Scientist: The target is ribonuclease P protein component 2 from Halobacteria, part of an enzyme that matures tRNA. Its sequence, possibly just one domain, is: MKHLPKHLQPRYRYLAVEFTLAHERSVTREEFQKACWVSARQLLGDTGSANCGLQVVKFTFNNEHGKAIVRVRRNTESKARAAIACIAKISDTPAFIFIRGTSGTVRSCEEKYLHGPSL

The starting binder is a 116-residue nanobody: QVQLVESGGGLVRTGGSLRLSCAASGSVSRINLWKWYRQAPGLQREWIATINNSGRTAYASSVEGRFTGSRENEETVYLYLNNLEPEDTAVYYCEVRILREGLRYWGQGTQVTVSS

In silico complex, binder last:
Amino acid sequence: MKHLPKHLQPRYRYLAVEFTLAHERSVTREEFQKACWVSARQLLGDTGSANCGLQVVKFTFNNEHGKAIVRVRRNTESKARAAIACIAKISDTPAFIFIRGTSGTVRSCEEKYLHGPSL
Amino acid sequence: QVQLVESGGGLVRTGGSLRLSCAASGSVSRINLWKWYRQAPGLQREWIATINNSGRTAYASSVEGRFTGSRENEETVYLYLNNLEPEDTAVYYCEVRILREGLRYWGQGTQVTVSS
């Protein structure tokens, strides 16, 4: 993938993100998506955050444990990763973020980094 | 399996300080998060602090500025209780989370008693 000519490279990269909160409450996909956008704007500015094209494409939250796949534009992965790592809270609740890895597809991202105790 | 032992509780006068410890044994390298709770007689268990593996902390507003959590190593966290008041009297509990496994472990607690 990373050695392909530019016009054949995927438009997007996928970040595997796990998170939990400092104390009990549930989190919706929309709340997590907003937290990502807020952090990206704060760290990267309006232009930088827009360039990331940051979008939550998979989301589960159960037992105080969030799992998400965040899609970002190719060439923004480092900046997006930094913005997500800097999320201090989701809504009004302190949050702890764990970025597990990145991949070129959603399936690869789940298999490599987010398989777990859903069983 | 993870086993937790809290220690460091005791009797202290108002304005005093204590250091609580939470020591883990077993599968400690898998721990993602350390939490402190307390429970006073007749009340529900109250969350007071959370510490992650990099040492980042979050606190309940009731203790912020007075209590400090720190991670000593992968097996041990501390909670420093400063400027203690009688309403801080409670059993203090440590919980650890292994997020990928959906697991939580609790200790038996350590008593803190603050006299006037």

Where does it sit?

Colleague: Against target strands carrying Glu18 to Leu21, His65, Phe96, Phe98 and Arg100, and loops that include Ala22, Asn63, Glu64 and Leu119. Numbering is sequential along each chain, with no antibody scheme. All the structures are computed, and each shift in binding is a model's estimate for that mutant, not a measurement.

Scientist: What happens with A58S and G102I?

Colleague: Predicted affinity falls sharply. The binder's Ala58 in CDR2 rests against target Pro94 and Phe96, and Gly102 in CDR3 makes a backbone hydrogen bond to target Asn63. Serine adds polarity at a nonpolar spot, and isoleucine may restrict the loop. The mutant cannot be placed reliably, so either change could be responsible.

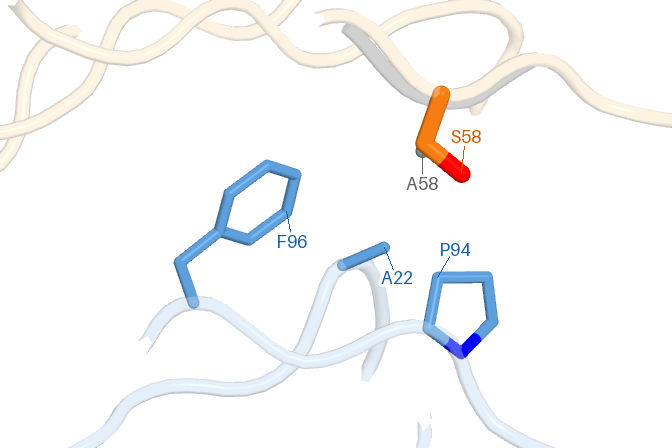
A58S near target Ala22, Pro94 and Phe96, with the old side chain gray, the new one orange and target residues blue. Here and below, any dashes link polar atoms that lie close in one sampled model; some don't hold up in repeat predictions, and the text doesn't count them.

Scientist: And R56V, L99N and E101F?

Colleague: They are predicted to weaken binding greatly, leaving the pose uncertain. Arg56 in CDR2 hydrogen-bonds to the target backbone at Ala88 and Ala95, which a valine side chain cannot do. In CDR3, Leu99 lies against target Thr20, His65 and Phe98, where asparagine would offer less nonpolar surface, while Glu101 only grazes target Pro117. The effects can't be separated.

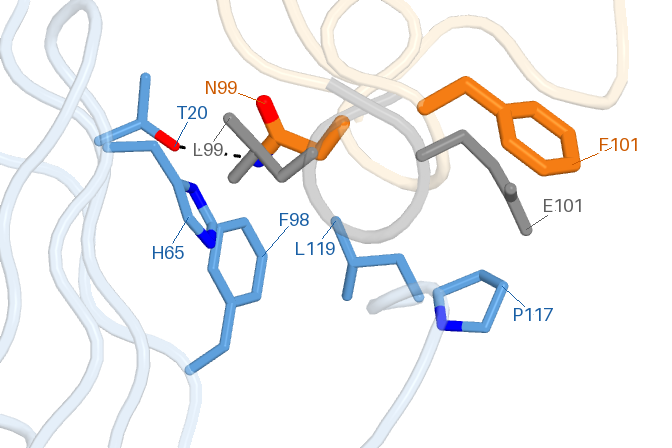
L99N and E101F with target Thr20, His65, Phe98, Pro117 and Leu119.

Scientist: How about L33H, T50N and R104K?

Colleague: The modelled interface deteriorates badly, and no dependable pose emerges. Leu33 in CDR1 and Thr50 in CDR2 both touch target Phe96, so more polar replacements may suit that ring poorly. Lysine keeps the charge of CDR3's Arg104, but perhaps not its reach to target Asn63 and Glu64.

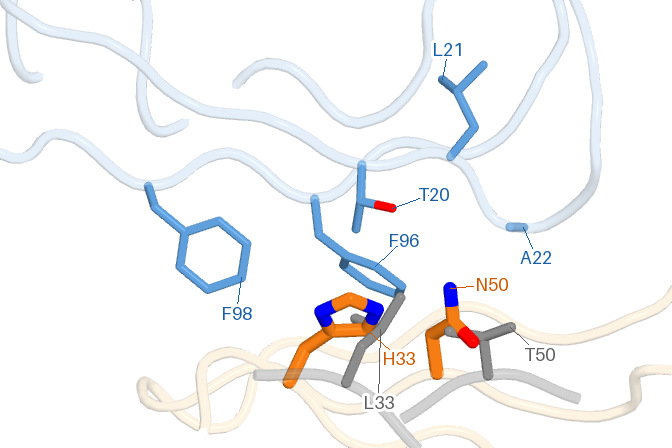
T50N and L33H beside target Thr20, Leu21, Ala22, Phe96 and Phe98.

Scientist: What does L33F do alone?

Colleague: Predicted binding is essentially unchanged. Phenylalanine meets target Thr20 and Phe96 as leucine does, although the binder's Arg56 and Leu99 give up some contacts. The ring seems to fit without adding anything, so we keep the starting design.

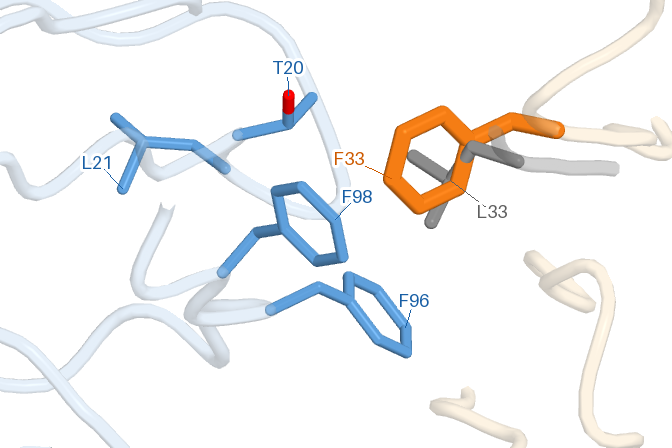
L33F with target Thr20, Leu21, Phe96 and Phe98.

Scientist: And N32D, next door in CDR1?

Colleague: Predicted affinity rises. Asparagine only brushes target Phe98 and Arg100, whereas aspartate settles against the ring and forms a salt bridge with the arginine. The two side chains are nearly the same shape, so the negative charge is the likely cause. This mutant becomes the current lead.

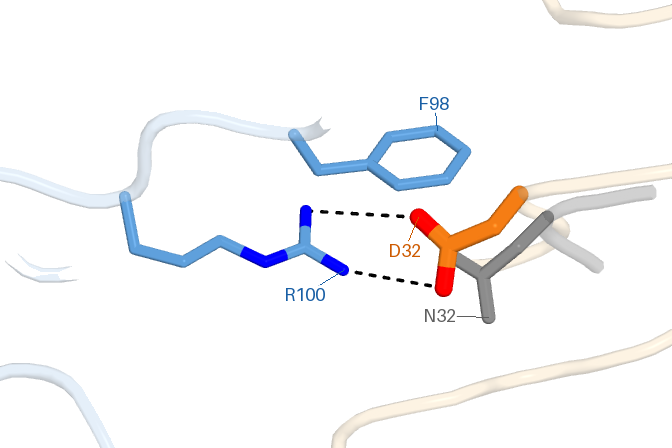
N32D beside target Phe98 and Arg100.

Scientist: On that lead, what about N52E, R97S and L99E?

Colleague: Predicted binding is greatly reduced, with no trustworthy pose. Asn52 in CDR2 and Leu99 touch target Phe96 and Phe98 respectively, and glutamates would put charges against those rings. Serine also cannot keep the salt bridge from CDR3's Arg97 to target Glu64. Any of these might contribute.

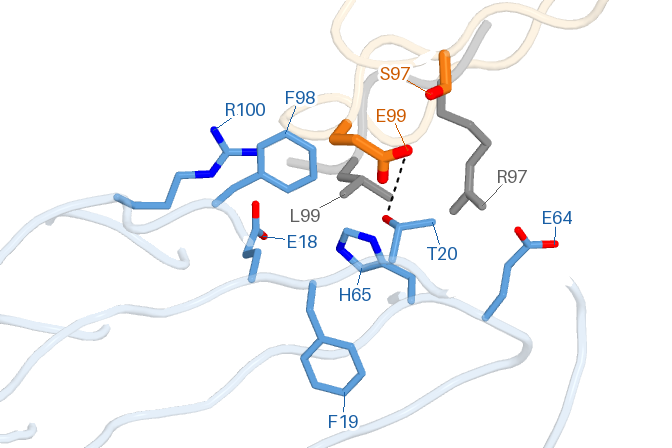
L99E and R97S with target Glu18, Phe19, Thr20, Glu64, His65, Phe98 and Arg100.

Scientist: What comes of T57A with R97I?

Colleague: The modelled interface improves. Position 97 trades its bonds to target Asn63 and Glu64 for nonpolar contact with Leu119. The binder's Leu99 loses a backbone hydrogen bond but now reaches target Glu18 and Phe19, and Lys35 in CDR1 gains a bond to the target's Ala22 backbone. Position 57 in CDR2 goes from skimming target Phe96 to no lasting contact. Better CDR3 packing is a plausible reason, though neither change is isolated. Both go into the current lead.

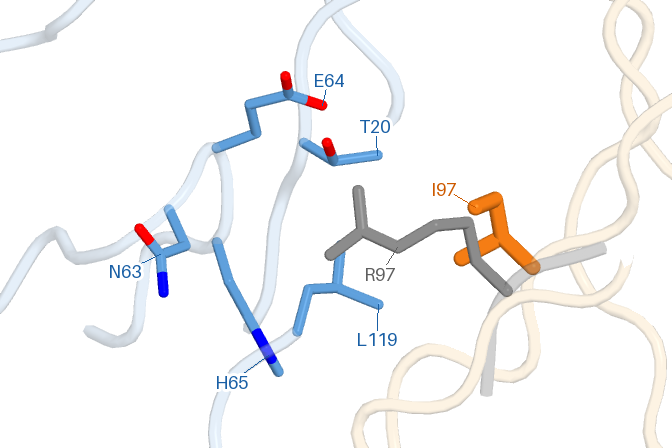
R97I among target Thr20, Asn63, Glu64, His65 and Leu119.

Scientist: And L99R by itself?

Colleague: Predicted affinity falls steeply. Leucine is nestled among target Glu18, Phe19, Thr20, His65, Phe98 and Leu119. Arginine keeps much of that and hydrogen-bonds to target Thr20 and the Gly66 backbone, but the binder loses Asp32's salt bridge and backbone bonds made by Lys35 and Arg104. A long, charged side chain here apparently unsettles the surrounding interface.

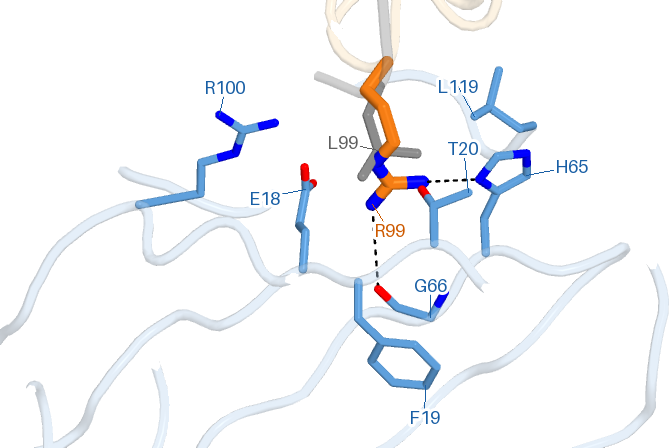
L99R with target Glu18, Phe19, Thr20, His65, Gly66, Arg100 and Leu119.

Scientist: What of T50V, R56G and L99F?

Colleague: That combination is predicted to weaken binding severely, and its position on the target is unclear. Valine lacks the hydroxyl Thr50 can offer the target's Ala22 backbone, glycine removes Arg56's hold on target Ala95 and Phe96, and phenylalanine adds bulk at 99. No single culprit can be named.

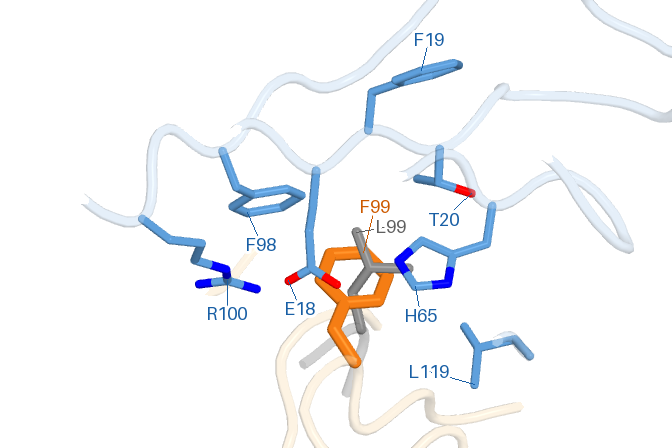
L99F with target Glu18, Phe19, Thr20, His65, Phe98, Arg100 and Leu119.

Scientist: How do D32L and T50Y fare?

Colleague: Predicted binding is heavily reduced, without a reliable pose. Leucine cannot pair with target Arg100 as Asp32 does, and tyrosine may be too large for Thr50's place between target Ala22 and Phe96.

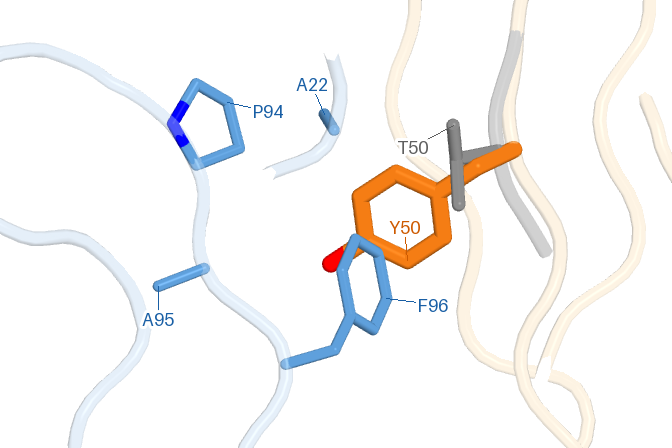
T50Y, overlaid on the lead's pose, with target Ala22, Pro94, Ala95 and Phe96.

Scientist: And N52S alone?

Colleague: Predicted affinity holds about level. Serine touches target Phe96 just as asparagine does, suggesting the amide isn't needed. The current lead keeps Asn52.

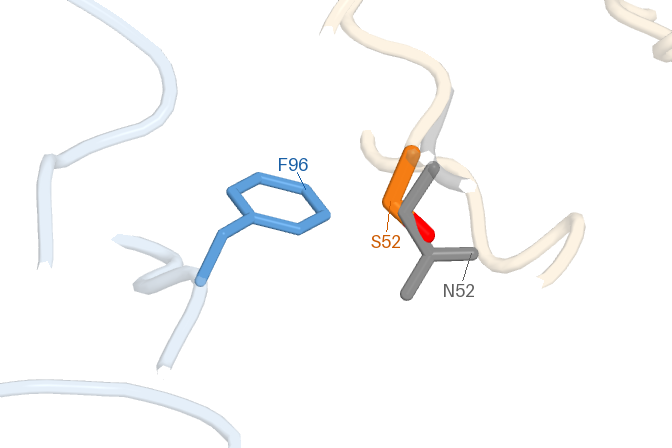
N52S beside target Phe96.

Scientist: What about L33F, W34F and I97L?

Colleague: The modelled interface deteriorates. Phe33 touches target Thr20 and Phe96 but lets go of Phe98, and the neighbouring Asp32 loses both its contact with that ring and its salt bridge. Leu97 keeps target Leu119 and adds Glu64, while position 34 in CDR1 has no regular target contact either way. Since L33F alone is neutral in the starting design, the cost may come from its partners or from disturbing Asp32, which that design lacks.

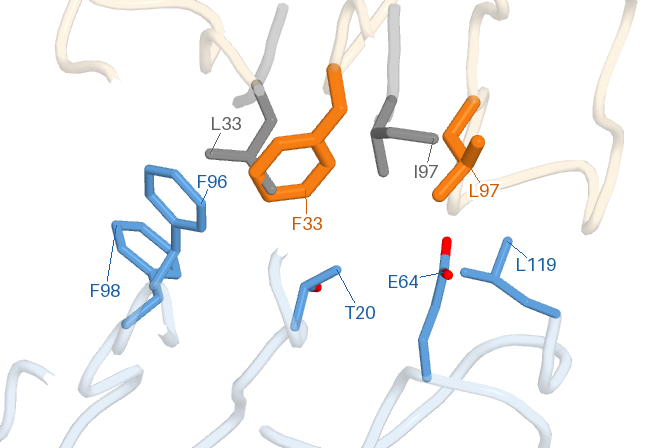
L33F and I97L with target Thr20, Glu64, Phe96, Phe98 and Leu119.

Scientist: And R30K, L33V and N52S?

Colleague: Together they are predicted to strengthen binding. Val33 touches target Thr20 as well as the Phe96 and Phe98 that leucine reaches in the lead, though the binder's Lys35 loses its bond to target Ala22. Position 30 in CDR1 stays clear of the target, and Ser52, neutral alone, still meets Phe96. That points to the compact valine fitting better, without proving it. The current lead takes all three.

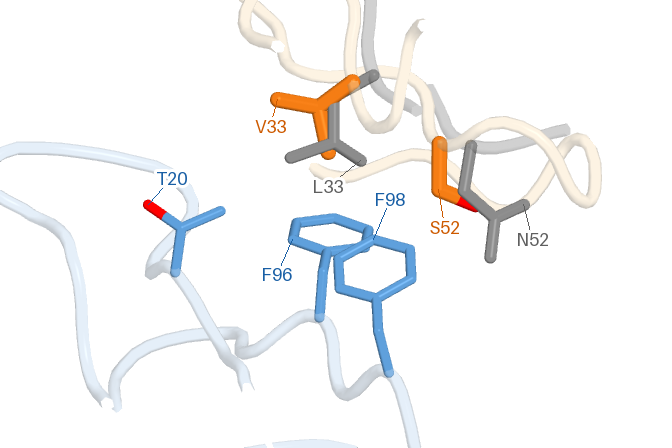
L33V and N52S with target Thr20, Phe96 and Phe98.

Scientist: What happens with D32F and R104I?

Colleague: Predicted affinity falls a long way. Phe32 spreads across the target strands from Glu18 to Thr20 and Phe96 to Phe98, but the pose shifts and the salt bridge to target Arg100 is gone. Ile104 touches target Asn63 and Glu64 without bonding to them, and the binder's Glu95 ends up near the like-charged Glu64. The extra nonpolar contact seems a poor trade for two charge pairs.

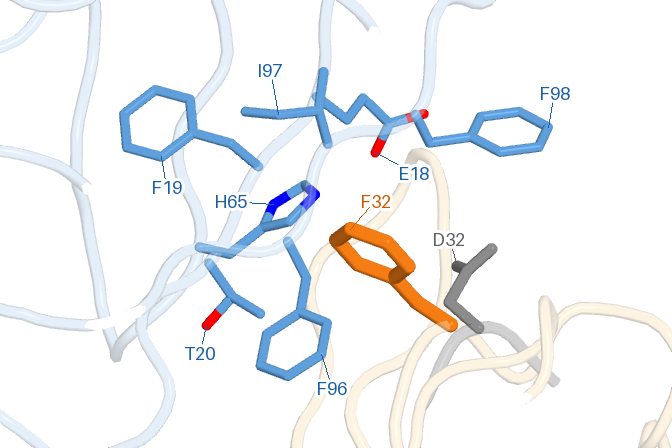
D32F with target Glu18, Phe19, Thr20, His65, Phe96, Ile97 and Phe98.

Scientist: And R56L with R100L?

Colleague: Predicted binding is reduced. Leu56 still lies against target Phe96 but loses the hydrogen bonds to the Ala88 and Ala95 backbone. In CDR3, replacing the binder's Arg100 removes a like charge near the target's own Arg100, yet leucine hardly reaches the surface. The lost bonds probably outweigh any relief from repulsion.

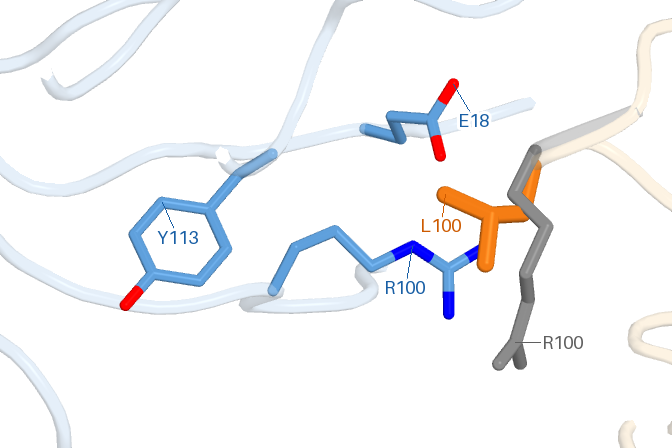
R100L near target Glu18, Arg100 and Tyr113.

Scientist: How about K30R, V33L and I97A?

Colleague: They are predicted to weaken binding. Arg30 stays away from the target, Leu33 keeps target Thr20 and Phe98 but misses Phe96, and Ala97 no longer reaches Leu119. This fits a preference for valine at 33 and a larger nonpolar side chain at 97, though their shares are unknown.

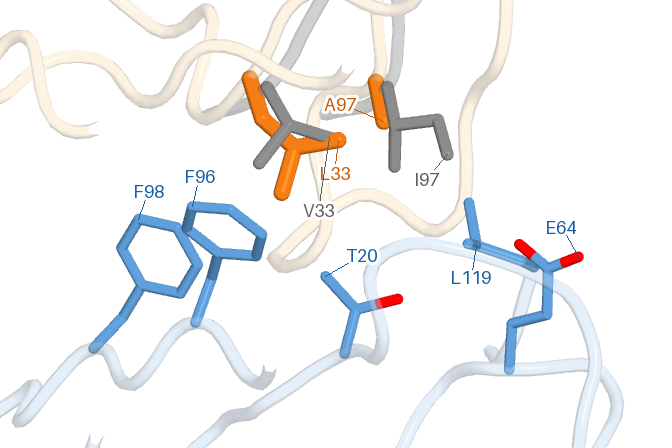
V33L and I97A with target Thr20, Glu64, Phe96, Phe98 and Leu119.

Scientist: What do I98V and L99F give?

Colleague: Predicted affinity falls. Both CDR3 positions lose touch with target Leu119, which Ile98 only grazes anyway. Phe99 keeps leucine's other partners, but the binder's Val33 slips off target Phe96 and its Glu95 approaches target Glu64. The ring may be nudging the interface out of alignment, although I98V could contribute.

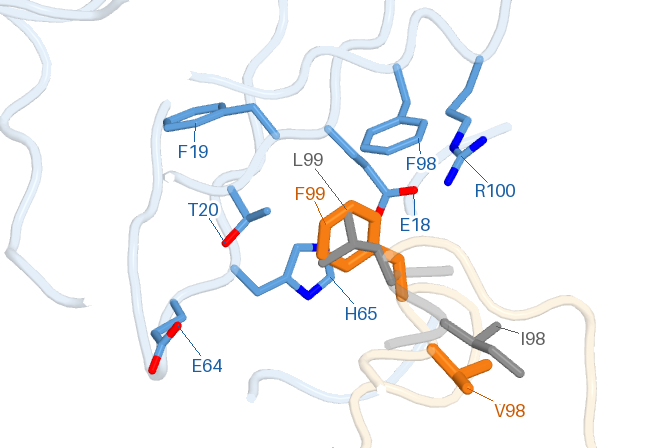
L99F and I98V with target Glu18, Phe19, Thr20, Glu64, His65, Phe98 and Arg100.

Scientist: And T50L with R104K?

Colleague: Predicted binding is about the same. Leu50 keeps target Phe96 but loses Ala22, and Lys104 keeps target Leu119 but loses the bonds to Asn63 and Glu64. The contacts don't explain why this costs so little. The current lead stays as it is.

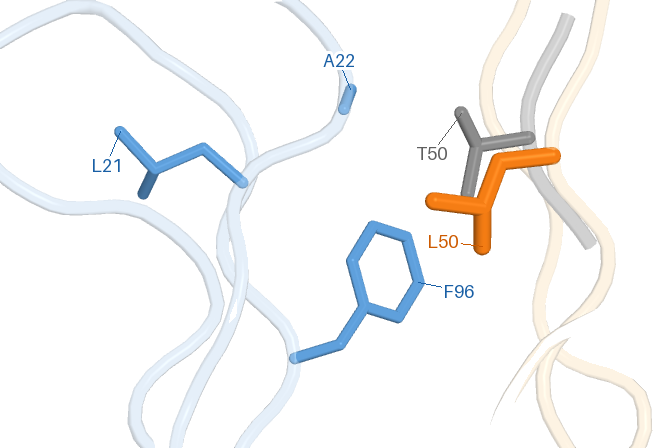
T50L beside target Leu21, Ala22 and Phe96.

Scientist: What about L103V?

Colleague: The modelled interface is no better or worse. Both side chains at this CDR3 position merely skim target Leu119, so shortening it probably matters little. Leu103 stays.

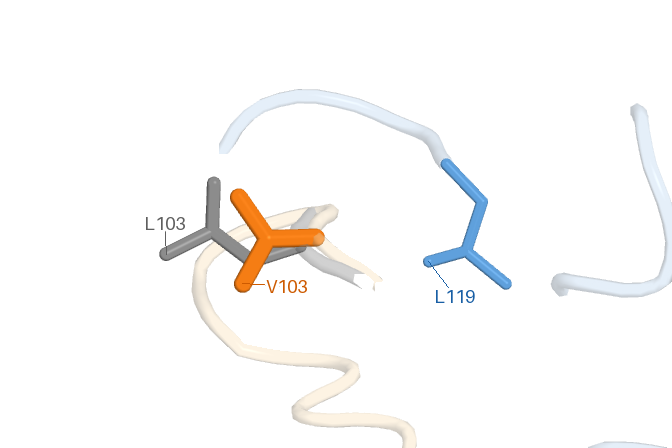
L103V near target Leu119.

Scientist: Which design comes out best overall?

Colleague: The one carrying R30K, N32D, L33V, N52S, T57A and R97I. Its predicted binding is far better than the start's, and its interface is modelled with confidence. Its sequence is: QVQLVESGGGLVRTGGSLRLSCAASGSVSKIDVWKWYRQAPGLQREWIATISNSGRAAYASSVEGRFTGSRENEETVYLYLNNLEPEDTAVYYCEVIILREGLRYWGQGTQVTVSS

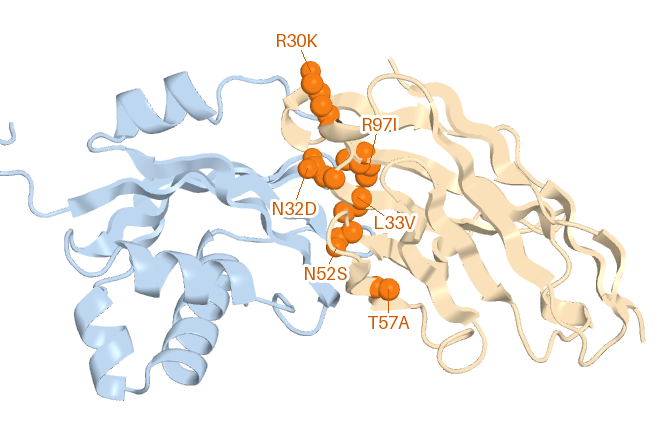
The final complex, with the target pale blue, the binder pale orange and side chains that differ from the start as orange spheres.

Scientist: So what does this target want from a binder?

Colleague: The predictions favor well-fitted nonpolar side chains with polar anchors around them. That means leucine at 99 against the target strands, a compact valine at 33 across target Thr20, Phe96 and Phe98, and isoleucine at 97 against target Leu119. The clearest single gain is aspartate at 32, facing target Arg100, and arginine at 56 appears valuable for bonding to the target backbone. Lys35 and framework Trp47 hold the target's Leu21 to His23 stretch, but are never varied. There seems to be some freedom at 52 and 103, and Thr50 and Arg104 can be exchanged together for leucine and lysine.

The predictions argue most directly against arginine at 99. With less certainty, because the changes come in groups, they also disfavor other polar or aromatic residues there, nonpolar residues at 32, and giving up Arg56. Extra contacts are not enough if they displace the ones that keep the binder seated.